Engineer: The target is a transcriptional regulator from Nitrospira: MPAVKAILVTIIAESSLVPNLKDLVKRAGATGYTIEEVAAGLGTHGHRSGNLESDQTTKMILVVSQPVAHKIFEEIERTLEPLYAITVFRHEVDVLMPRVDN

The starting minibinder is: SELSPEERRRRYRRLQRKIARIVIEEIKEMAARERRELGLGDDDDSYVTVTLELTKRQRREFLEFADELKGENPEGFIRLKR

Predicted starting complex, target first:
């Protein structure tokens, strides 16, 4: 089965951003993603850090084309990085024949 | 929101530190996969290269967490590219 080059984009952000991130990546042209909550079982609570729910962190993973990855980076830099805790990074991967249906 | 500017700054730094730890774990997983693909055993001290592209702001801020990166990877396994 032939492999094609793609970009794995990883976004790690405050969980409150998930709705915004879903909209952002969809507008950029992504057709799918995986979302997982980052481990919540470490230690208890930061007393003075406020609400535990507001401190939760989510990881979103996408496999996309390079133009879509570029647009995701650009939009995060422009619209989210100034306001929220977020990190995005990417690297090249090989993907077996993608079955892109949306 | 109801947070003061000082409280927002503290929350931001707390969350960024948490996120930096998560990024370090992702880098370790990428390095471990690369070592397996190259056939390197646990006793092999050869370096592998993990390449990440970050935003301009994240690259600048990453230096604030450099000590965590060293502590989690004592110079044996991971180098970041610019």
């Amino acid at each position: 089965m032939p492999a094609v080059k793609a970009i794995l984009v990883t976004i790690i952000a405050e969980s409150s951003l998930v709705p915004n991130l879903k909209d952002l990546v969809k507008r950029a042209g992504a057709t799918g993603y995986t979302i997982e909550e980052v481990a919540a079982g470490l230690g208890t609570h930061g007393h003075r850090s406020g609400n535990l729910e507001s401190d939760q962190t989510t990881k979103m993973i996408l496999v996309v084309s390079q133009p879509v990855a570029h647009k995701i980076f650009e939009e995060i830099e422009r619209t989210l990085e100034p306001l929220y805790a977020i990190t995005v990074f990417r690297h090249e991967v090989d993907v077996l024949m993608p079955r892109v249906d949306n | 929101s109801e947070l003061s500017p000082e409280e927002r700054r503290r929350r931001y730094r707390r969350l960024q530190r948490k996120i930096a730890r998560i990024v370090i774990e992702e880098i370790k997983e990428m390095a471990a996969r690369e070592r397996r693909e190259l056939g390197l055993g646990d006793d092999d001290d050869s370096y592998v290269t993990v390449t990440l592209e970050l935003t301009k702001r994240q690259r600048r801020e990453f230096l604030e967490f450099a000590d965590e990166l060293k502590g989690e990877n004592p110079e044996g396994f991971i180098r970041l590219k610019r």

What does the site look like?

Analyst: It centers on the target strand from Ile86 to His91, flanked by a helix bearing Phe73 and Glu77, a loop from Glu81 to Ala85, and a patch including Ile12, Glu14, Asp55 and Lys59. Every structure here is computed, so each effect on binding is a prediction, not a measurement. The starting binder has no reliable placement on the target.

Engineer: The first trial is R57K+K81F. What happens?

Analyst: Predicted affinity increases. The binder now settles into a pose, with its Lys57 against target Glu81, while its Phe81 makes no consistent contact. With no dependable earlier pose to compare, the contacts cannot say which mutation matters. Both enter the parent sequence, the best design so far.

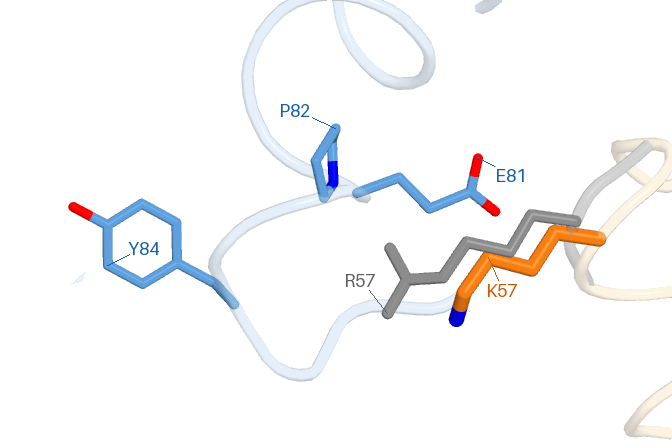
R57K near target Glu81, Pro82 and Tyr84, with the old side chain gray, the new one orange and target residues blue. Each close-up shows one of several predicted models, with close polar atoms joined by dashes; the text goes by what most predictions agree on, which may be fewer bonds.

Engineer: What about Q58S?

Analyst: Predicted binding is greatly improved, and Ser58 is carried forward. Like the glutamine, this binder residue touches target Thr87 and hydrogen bonds to the Val88 backbone, but it adds a hydrogen bond to target Glu81. Binder Lys57 also gains one to the Glu81 backbone. The shorter side chain may let this stretch sit closer.

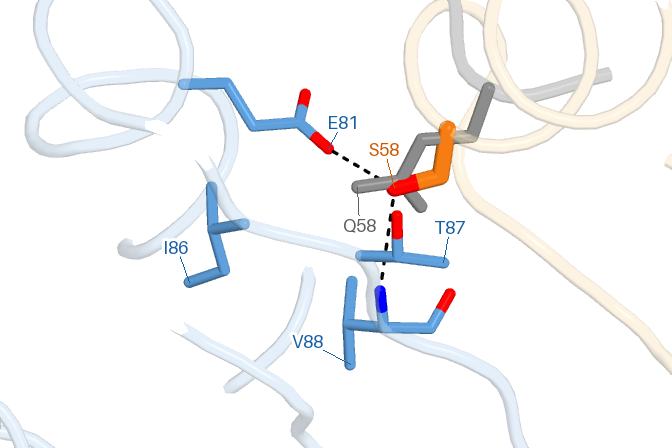
Q58S with target Glu81, Ile86, Thr87 and Val88.

Engineer: Next comes I22A+M30I+E53L+K57R.

Analyst: Predicted affinity increases, so all four are kept. Binder Leu53 gives up the glutamate's salt bridge to target Arg90 but retains the packing and backbone hydrogen bond there. Binder Ala22 still meets target Ile12 and Val38, Ile30 still meets His91, and Arg57 holds Glu81 as the lysine did. Binder Ile19 newly packs against target Thr57 and Ile86. Better seating of the helix may outweigh the lost salt bridge, though no mutation can be singled out.

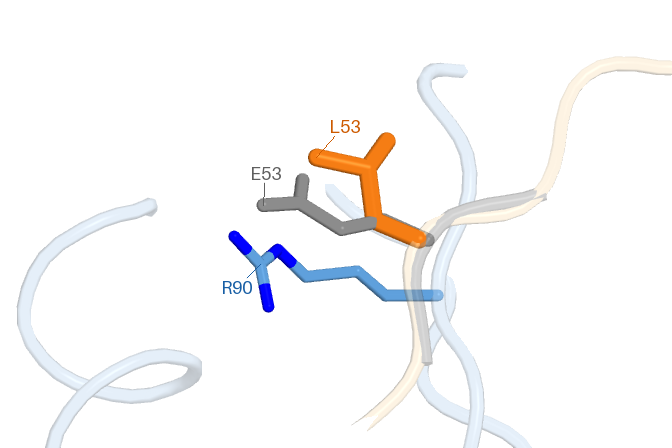
E53L beside target Arg90.

Engineer: How does L15I+L53E+R57K+S58Q compare?

Analyst: Predicted binding is sharply reduced, and the parent sequence stands. Binder Ile15 keeps the leucine's partners, target Glu14, Asp55 and Ala85, and Glu53 restores the Arg90 salt bridge. However, binder Lys57 lacks the hydrogen bond to the target's Glu81 backbone, and Gln58 trades its bond to the Val88 backbone for bonds to Thr87 and the Ile86 backbone. Undoing Q58S is a plausible contributor, given that mutation's effect alone.

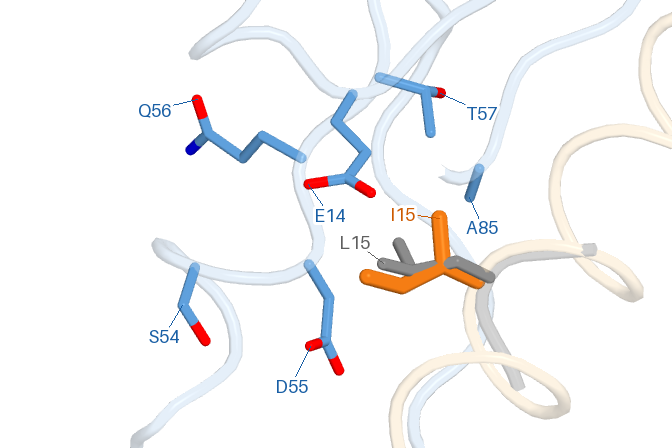
L15I with target Glu14, Asp55 and Ala85.

Engineer: And L15E+Q16R+L52V+L54R?

Analyst: There is a large decrease in predicted affinity, with no reliable pose left, so these are dropped. In the parent sequence, binder Leu15 lies against target Glu14, Asp55 and Ala85, Gln16 against Ala85, Leu52 against Phe89 and His91, and Leu54 against Phe89. Glu15 would put negative charge beside acidic residues, and the mutations at 52 and 54 could weaken the hydrophobic cover over Phe89. Either might contribute.

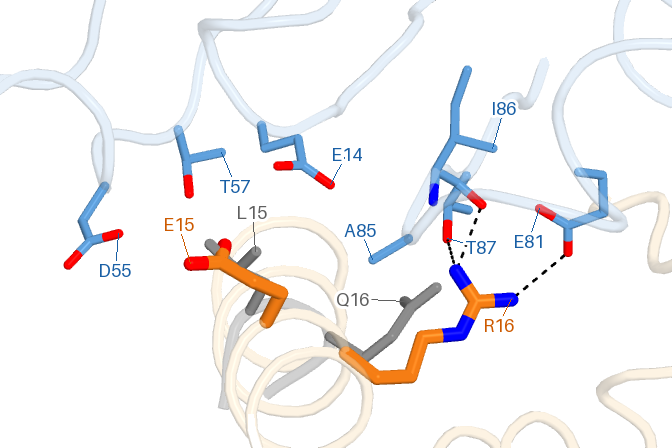
L15E and Q16R with target Glu14, Asp55, Ala85 and Thr87.

Engineer: What does K18L do by itself?

Analyst: Predicted affinity decreases steeply, so Lys18 stays. The binder's lysine hydrogen bonds to the backbone of target Asp55, which a leucine side chain cannot do. Leu18 only grazes target Ala40, Gln56 and Thr57. Binder Arg11 also loses its bond to the target's Ser54 backbone, Ile19 leaves target Ile86, and Ala22 leaves target Val38. The lysine seems to anchor this part of the helix.

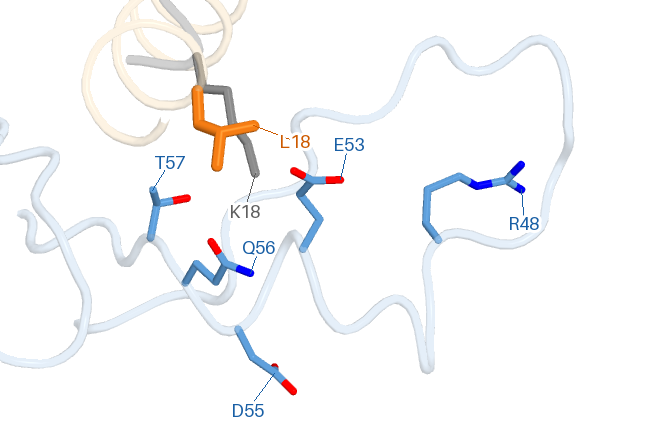
K18L with target Asp55, Gln56 and Thr57.

Engineer: Then there is E2N+F77V.

Analyst: Predicted binding is essentially unchanged, and neither is adopted. Neither binder position has a lasting target contact before or after. Binder Ala22 slips off target Val38 at no evident cost.

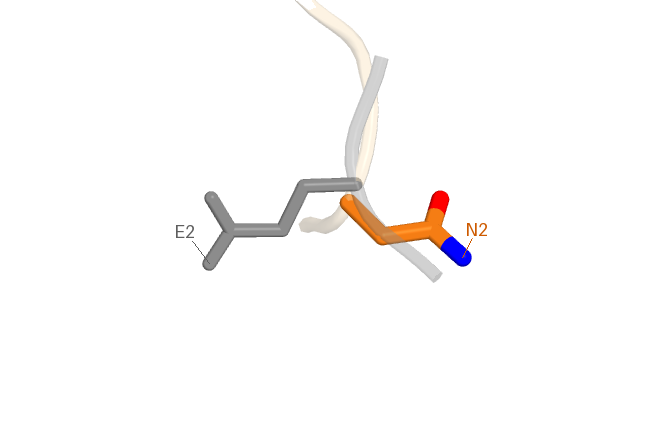
E2N, with no target residue close enough to draw.

Engineer: What follows from L38Q?

Analyst: Predicted affinity stays about level, and the parent sequence keeps Leu38. This binder helix position does not engage the target with either side chain. The contacts of binder Ile19 with target Ile86 and binder Ala22 with target Val38 lapse, so losing those alone probably does not explain the K18L result.

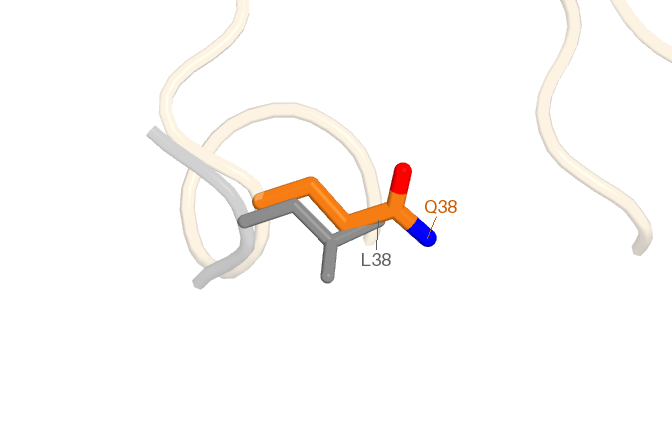
L38Q, with no target residue near enough to show.

Engineer: How about L15D+I19V+V23I+I30A?

Analyst: Predicted binding is greatly reduced, the pose becomes uncertain, and the set is discarded. All four lie on the binder helix's contact face. Leu15 rests by target Glu14 and Asp55, Ile19 spans Ile12, Ala13, Thr57, Ala85 and Ile86, Val23 covers Thr87 and Phe89, and Ile30 meets His91. Asp15 again brings an acid to an acidic patch, while Val19 and Ala30 remove hydrophobic bulk. Their effects cannot be separated here.

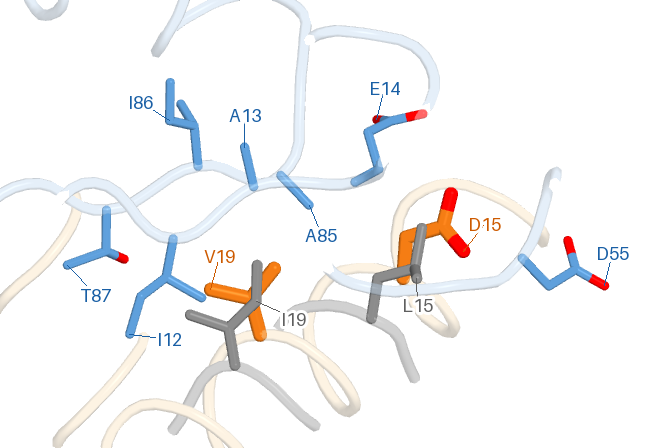
I19V and L15D with target Ile12, Glu14, Asp55 and Ile86.

Engineer: What is the result for D42P+F77V?

Analyst: Predicted affinity shows no real change, so the parent sequence remains. Binder position 42, in a loop, and position 77, in a strand, have no regular contact with the target in either version.

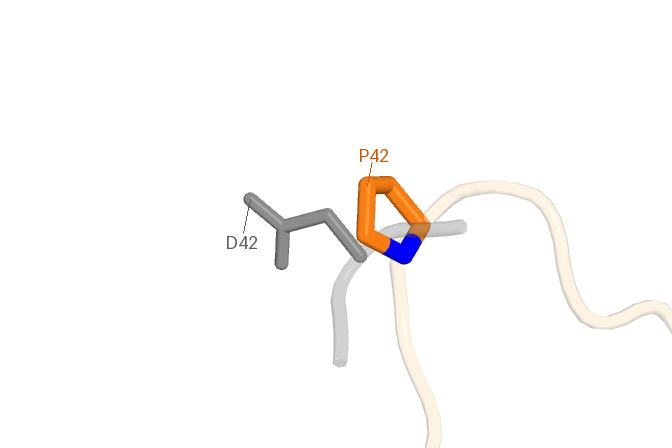
D42P, with no target residue within drawing range.

Engineer: Now take D45P+S46I+L52I+P74I.

Analyst: Predicted binding is improved, and all four are carried forward. The pose shifts. Binder residue 52 moves from target Phe89 and His91 to Thr87 and Phe89, while the other mutated positions remain without stable contacts. Binder Gln16 leaves target Ala85 and hydrogen bonds to Thr87, Ile19 gains Thr87, and Val50 gains Phe89. Binder Ala22 loses target Val38.

Binder Leu53 gives up its backbone bond to target Arg90. It now pairs with the Val88 backbone, its side chain among Phe73, Ile76, Glu77 and Val88. That largely hydrophobic setting may favor the new alignment, but which mutation causes the shift is unresolved.

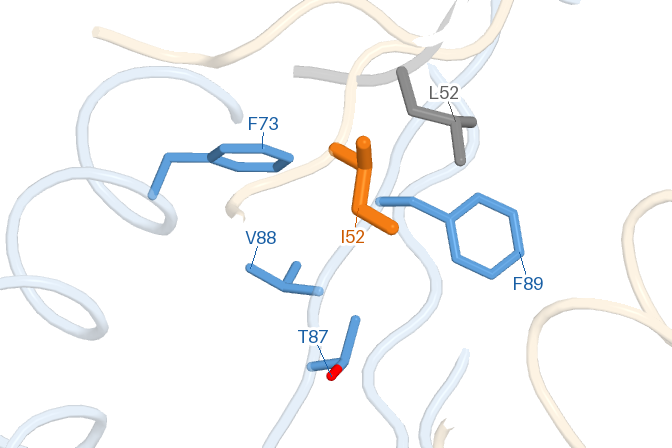
L52I with target Phe73, Thr87, Val88 and Phe89, the old binder laid onto the new pose.

Engineer: Where does Q16R+A20N+L54R+F77V lead?

Analyst: Predicted affinity decreases, and none is retained. Binder Arg16 preserves the glutamine's hydrogen bonds to target Thr87 and the Ile86 backbone. Binder Asn20 just brushes Thr87, and positions 54 and 77 have no persistent contact either way. Binder Leu53 gains target Glu81 and binder Phe81 gains target Glu77. However, binder Ile19 loses target Thr87, and binder Arg57 loses its Pro82 packing and Glu81 backbone bond. The cost may therefore be indirect.

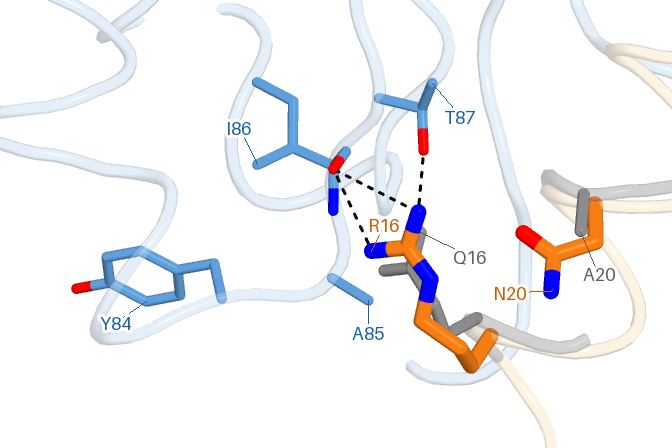
Q16R and A20N with target Ala85, Ile86 and Thr87.

Engineer: And V23T+L53F?

Analyst: Predicted binding is reduced, so Val23 and Leu53 stay. Binder Thr23 keeps target Phe89 but loses Thr87. Binder Phe53 retains the backbone bond to target Val88, yet exchanges Ile76 for Glu81. Binder Arg57 loses its packing on target Pro82 and its bond to the Tyr84 backbone. A hydroxyl may be unwelcome at the greasy contact of position 23, or the ring at 53 may displace the neighboring loop.

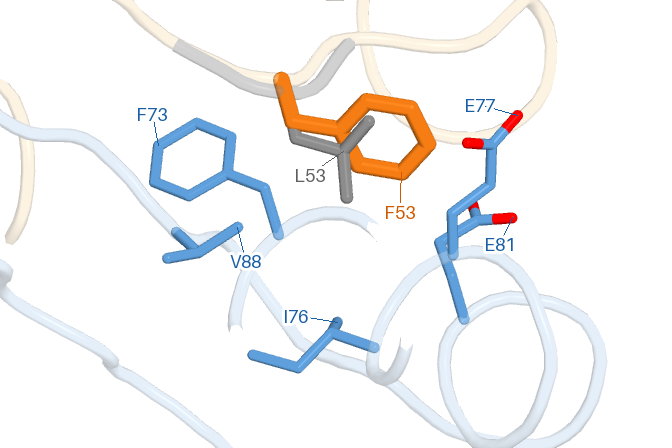
L53F with target Phe73, Ile76, Glu77, Glu81 and Val88.

Engineer: What does T49Q bring?

Analyst: Predicted binding is much the same, and Thr49 is kept. On the binder's strand, either side chain merely skims target Arg90 and His91, so the longer glutamine finds no new partner.

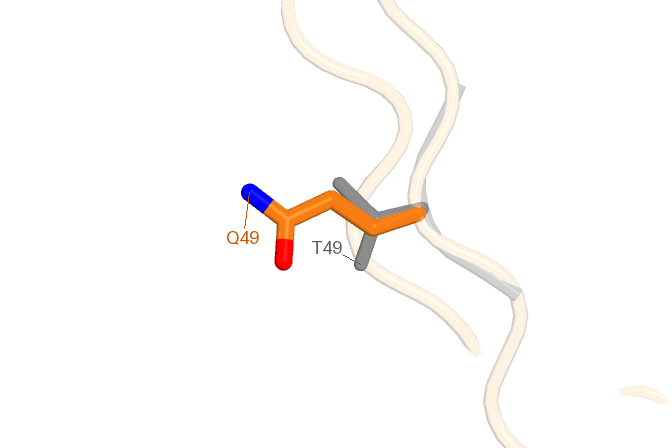
T49Q, with no target residue close enough to appear.

Engineer: How does A22K fare?

Analyst: Predicted affinity holds roughly steady, leaving the parent sequence as it is. Binder Lys22 touches target Ile12 just as alanine does, perhaps through its hydrocarbon stem. Binder Lys18 picks up target Thr57, and binder Leu53 loses target Ile76. Position 22 appears to have room for a longer side chain.

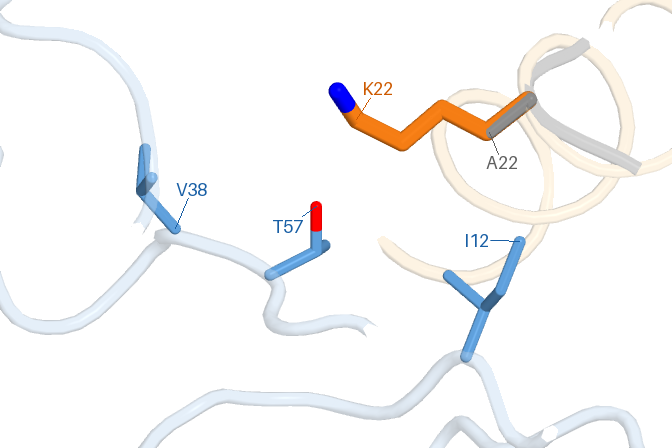
A22K with target Ile12, Val38 and Thr57.

Engineer: What about I19V alone?

Analyst: Predicted binding is effectively unchanged, and Ile19 remains. The smaller valine loses target Thr57 but keeps Ile12, Ala13, Ala85, Ile86 and Thr87. Its neighbors may compensate: binder Gln16 gains target Ala85 as Leu15 loses it, and Val23 reaches target Ile12. Binder Leu53 again leaves target Ile76. This suggests Val19 alone did not undo the earlier combination containing L15D, although the parent sequence was different then.

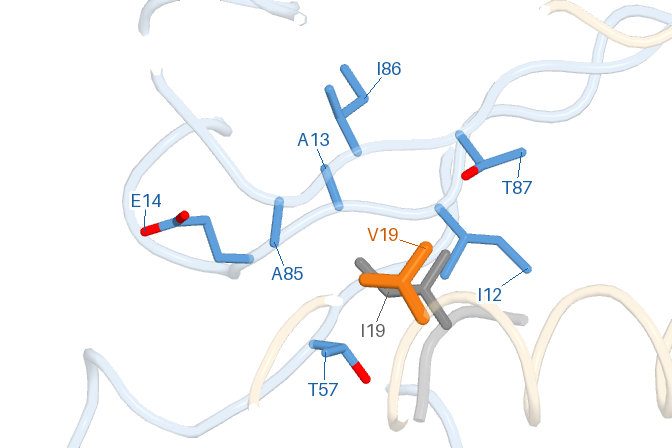
I19V with target Ile12, Ala13, Thr57, Ile86 and Thr87.

Engineer: And I52L?

Analyst: No clear change in predicted affinity appears, so Ile52 stays. Binder Leu52 keeps target Phe89 but loses Thr87, and Leu53 loses target Ile76. Since this reversal costs little, the earlier gain from D45P+S46I+L52I+P74I does not seem to depend on isoleucine here.

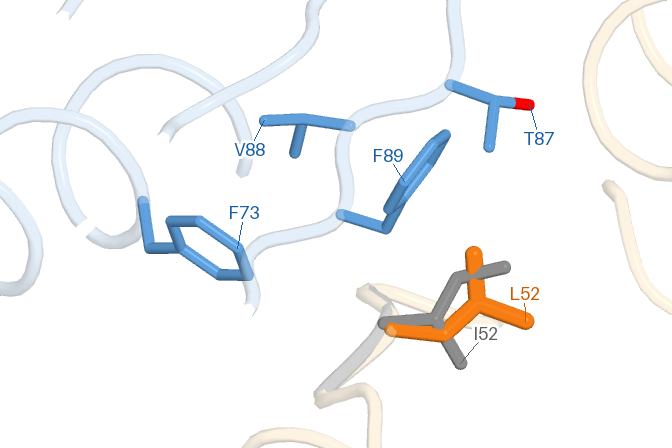
I52L with target Phe73, Thr87, Val88 and Phe89.

Engineer: Which design is best overall?

Analyst: The one formed by D45P+S46I+L52I+P74I, which also carries I22A, M30I, E53L, Q58S and K81F. Its modeled interface is confident, and predicted binding is greatly improved over the start. Its sequence is: SELSPEERRRRYRRLQRKIARAVIEEIKEIAARERRELGLGDDDPIYVTVTILLTKRSRREFLEFADELKGENIEGFIRLFR

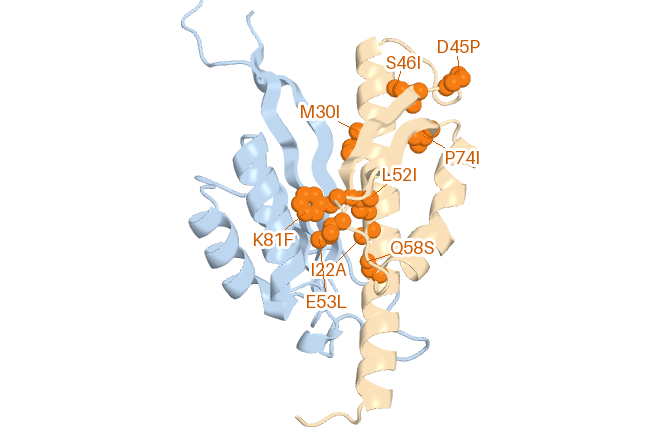
The final complex, with the target pale blue, the binder pale orange and side chains that differ from the start as orange spheres.

Engineer: So what does this target want from a binder?

Analyst: The predictions favor a hydrophobic helix face bordered by polar anchors. Binder Leu15, Ile19, Val23 and Ile30 run from target Ala85 and Ile12 across Thr87 and Phe89 to His91, with valine also tolerated at 19. Binder Arg11 and Arg14 form salt bridges with target Asp55, and Arg11 also with Glu14. Binder Lys18 bonds to the Asp55 backbone, Gln16 bonds to Thr87, and Glu26 pairs with target Lys59.

They also favor backbone pairing, from binder Thr51 to target Arg90 and binder Leu53 to target Val88. Isoleucine or leucine at 52 covers target Phe89, and leucine at 53 fits by target Phe73. Binder Arg57 bonds to the backbone of the target's Glu81 loop, while binder Phe81 rests on target His70, Phe73 and Glu74. Serine is favored over glutamine at 58 in the earlier pose, though it has no steady contact in the final one.

The clearest thing to avoid is trading Lys18 for leucine. Acids at 15, arginines at 16 and 54, threonine at 23 and phenylalanine at 53 are suspect, but appear only in combinations. The mutations tried at peripheral positions 2, 38, 42 and 49 leave predicted binding about where it was.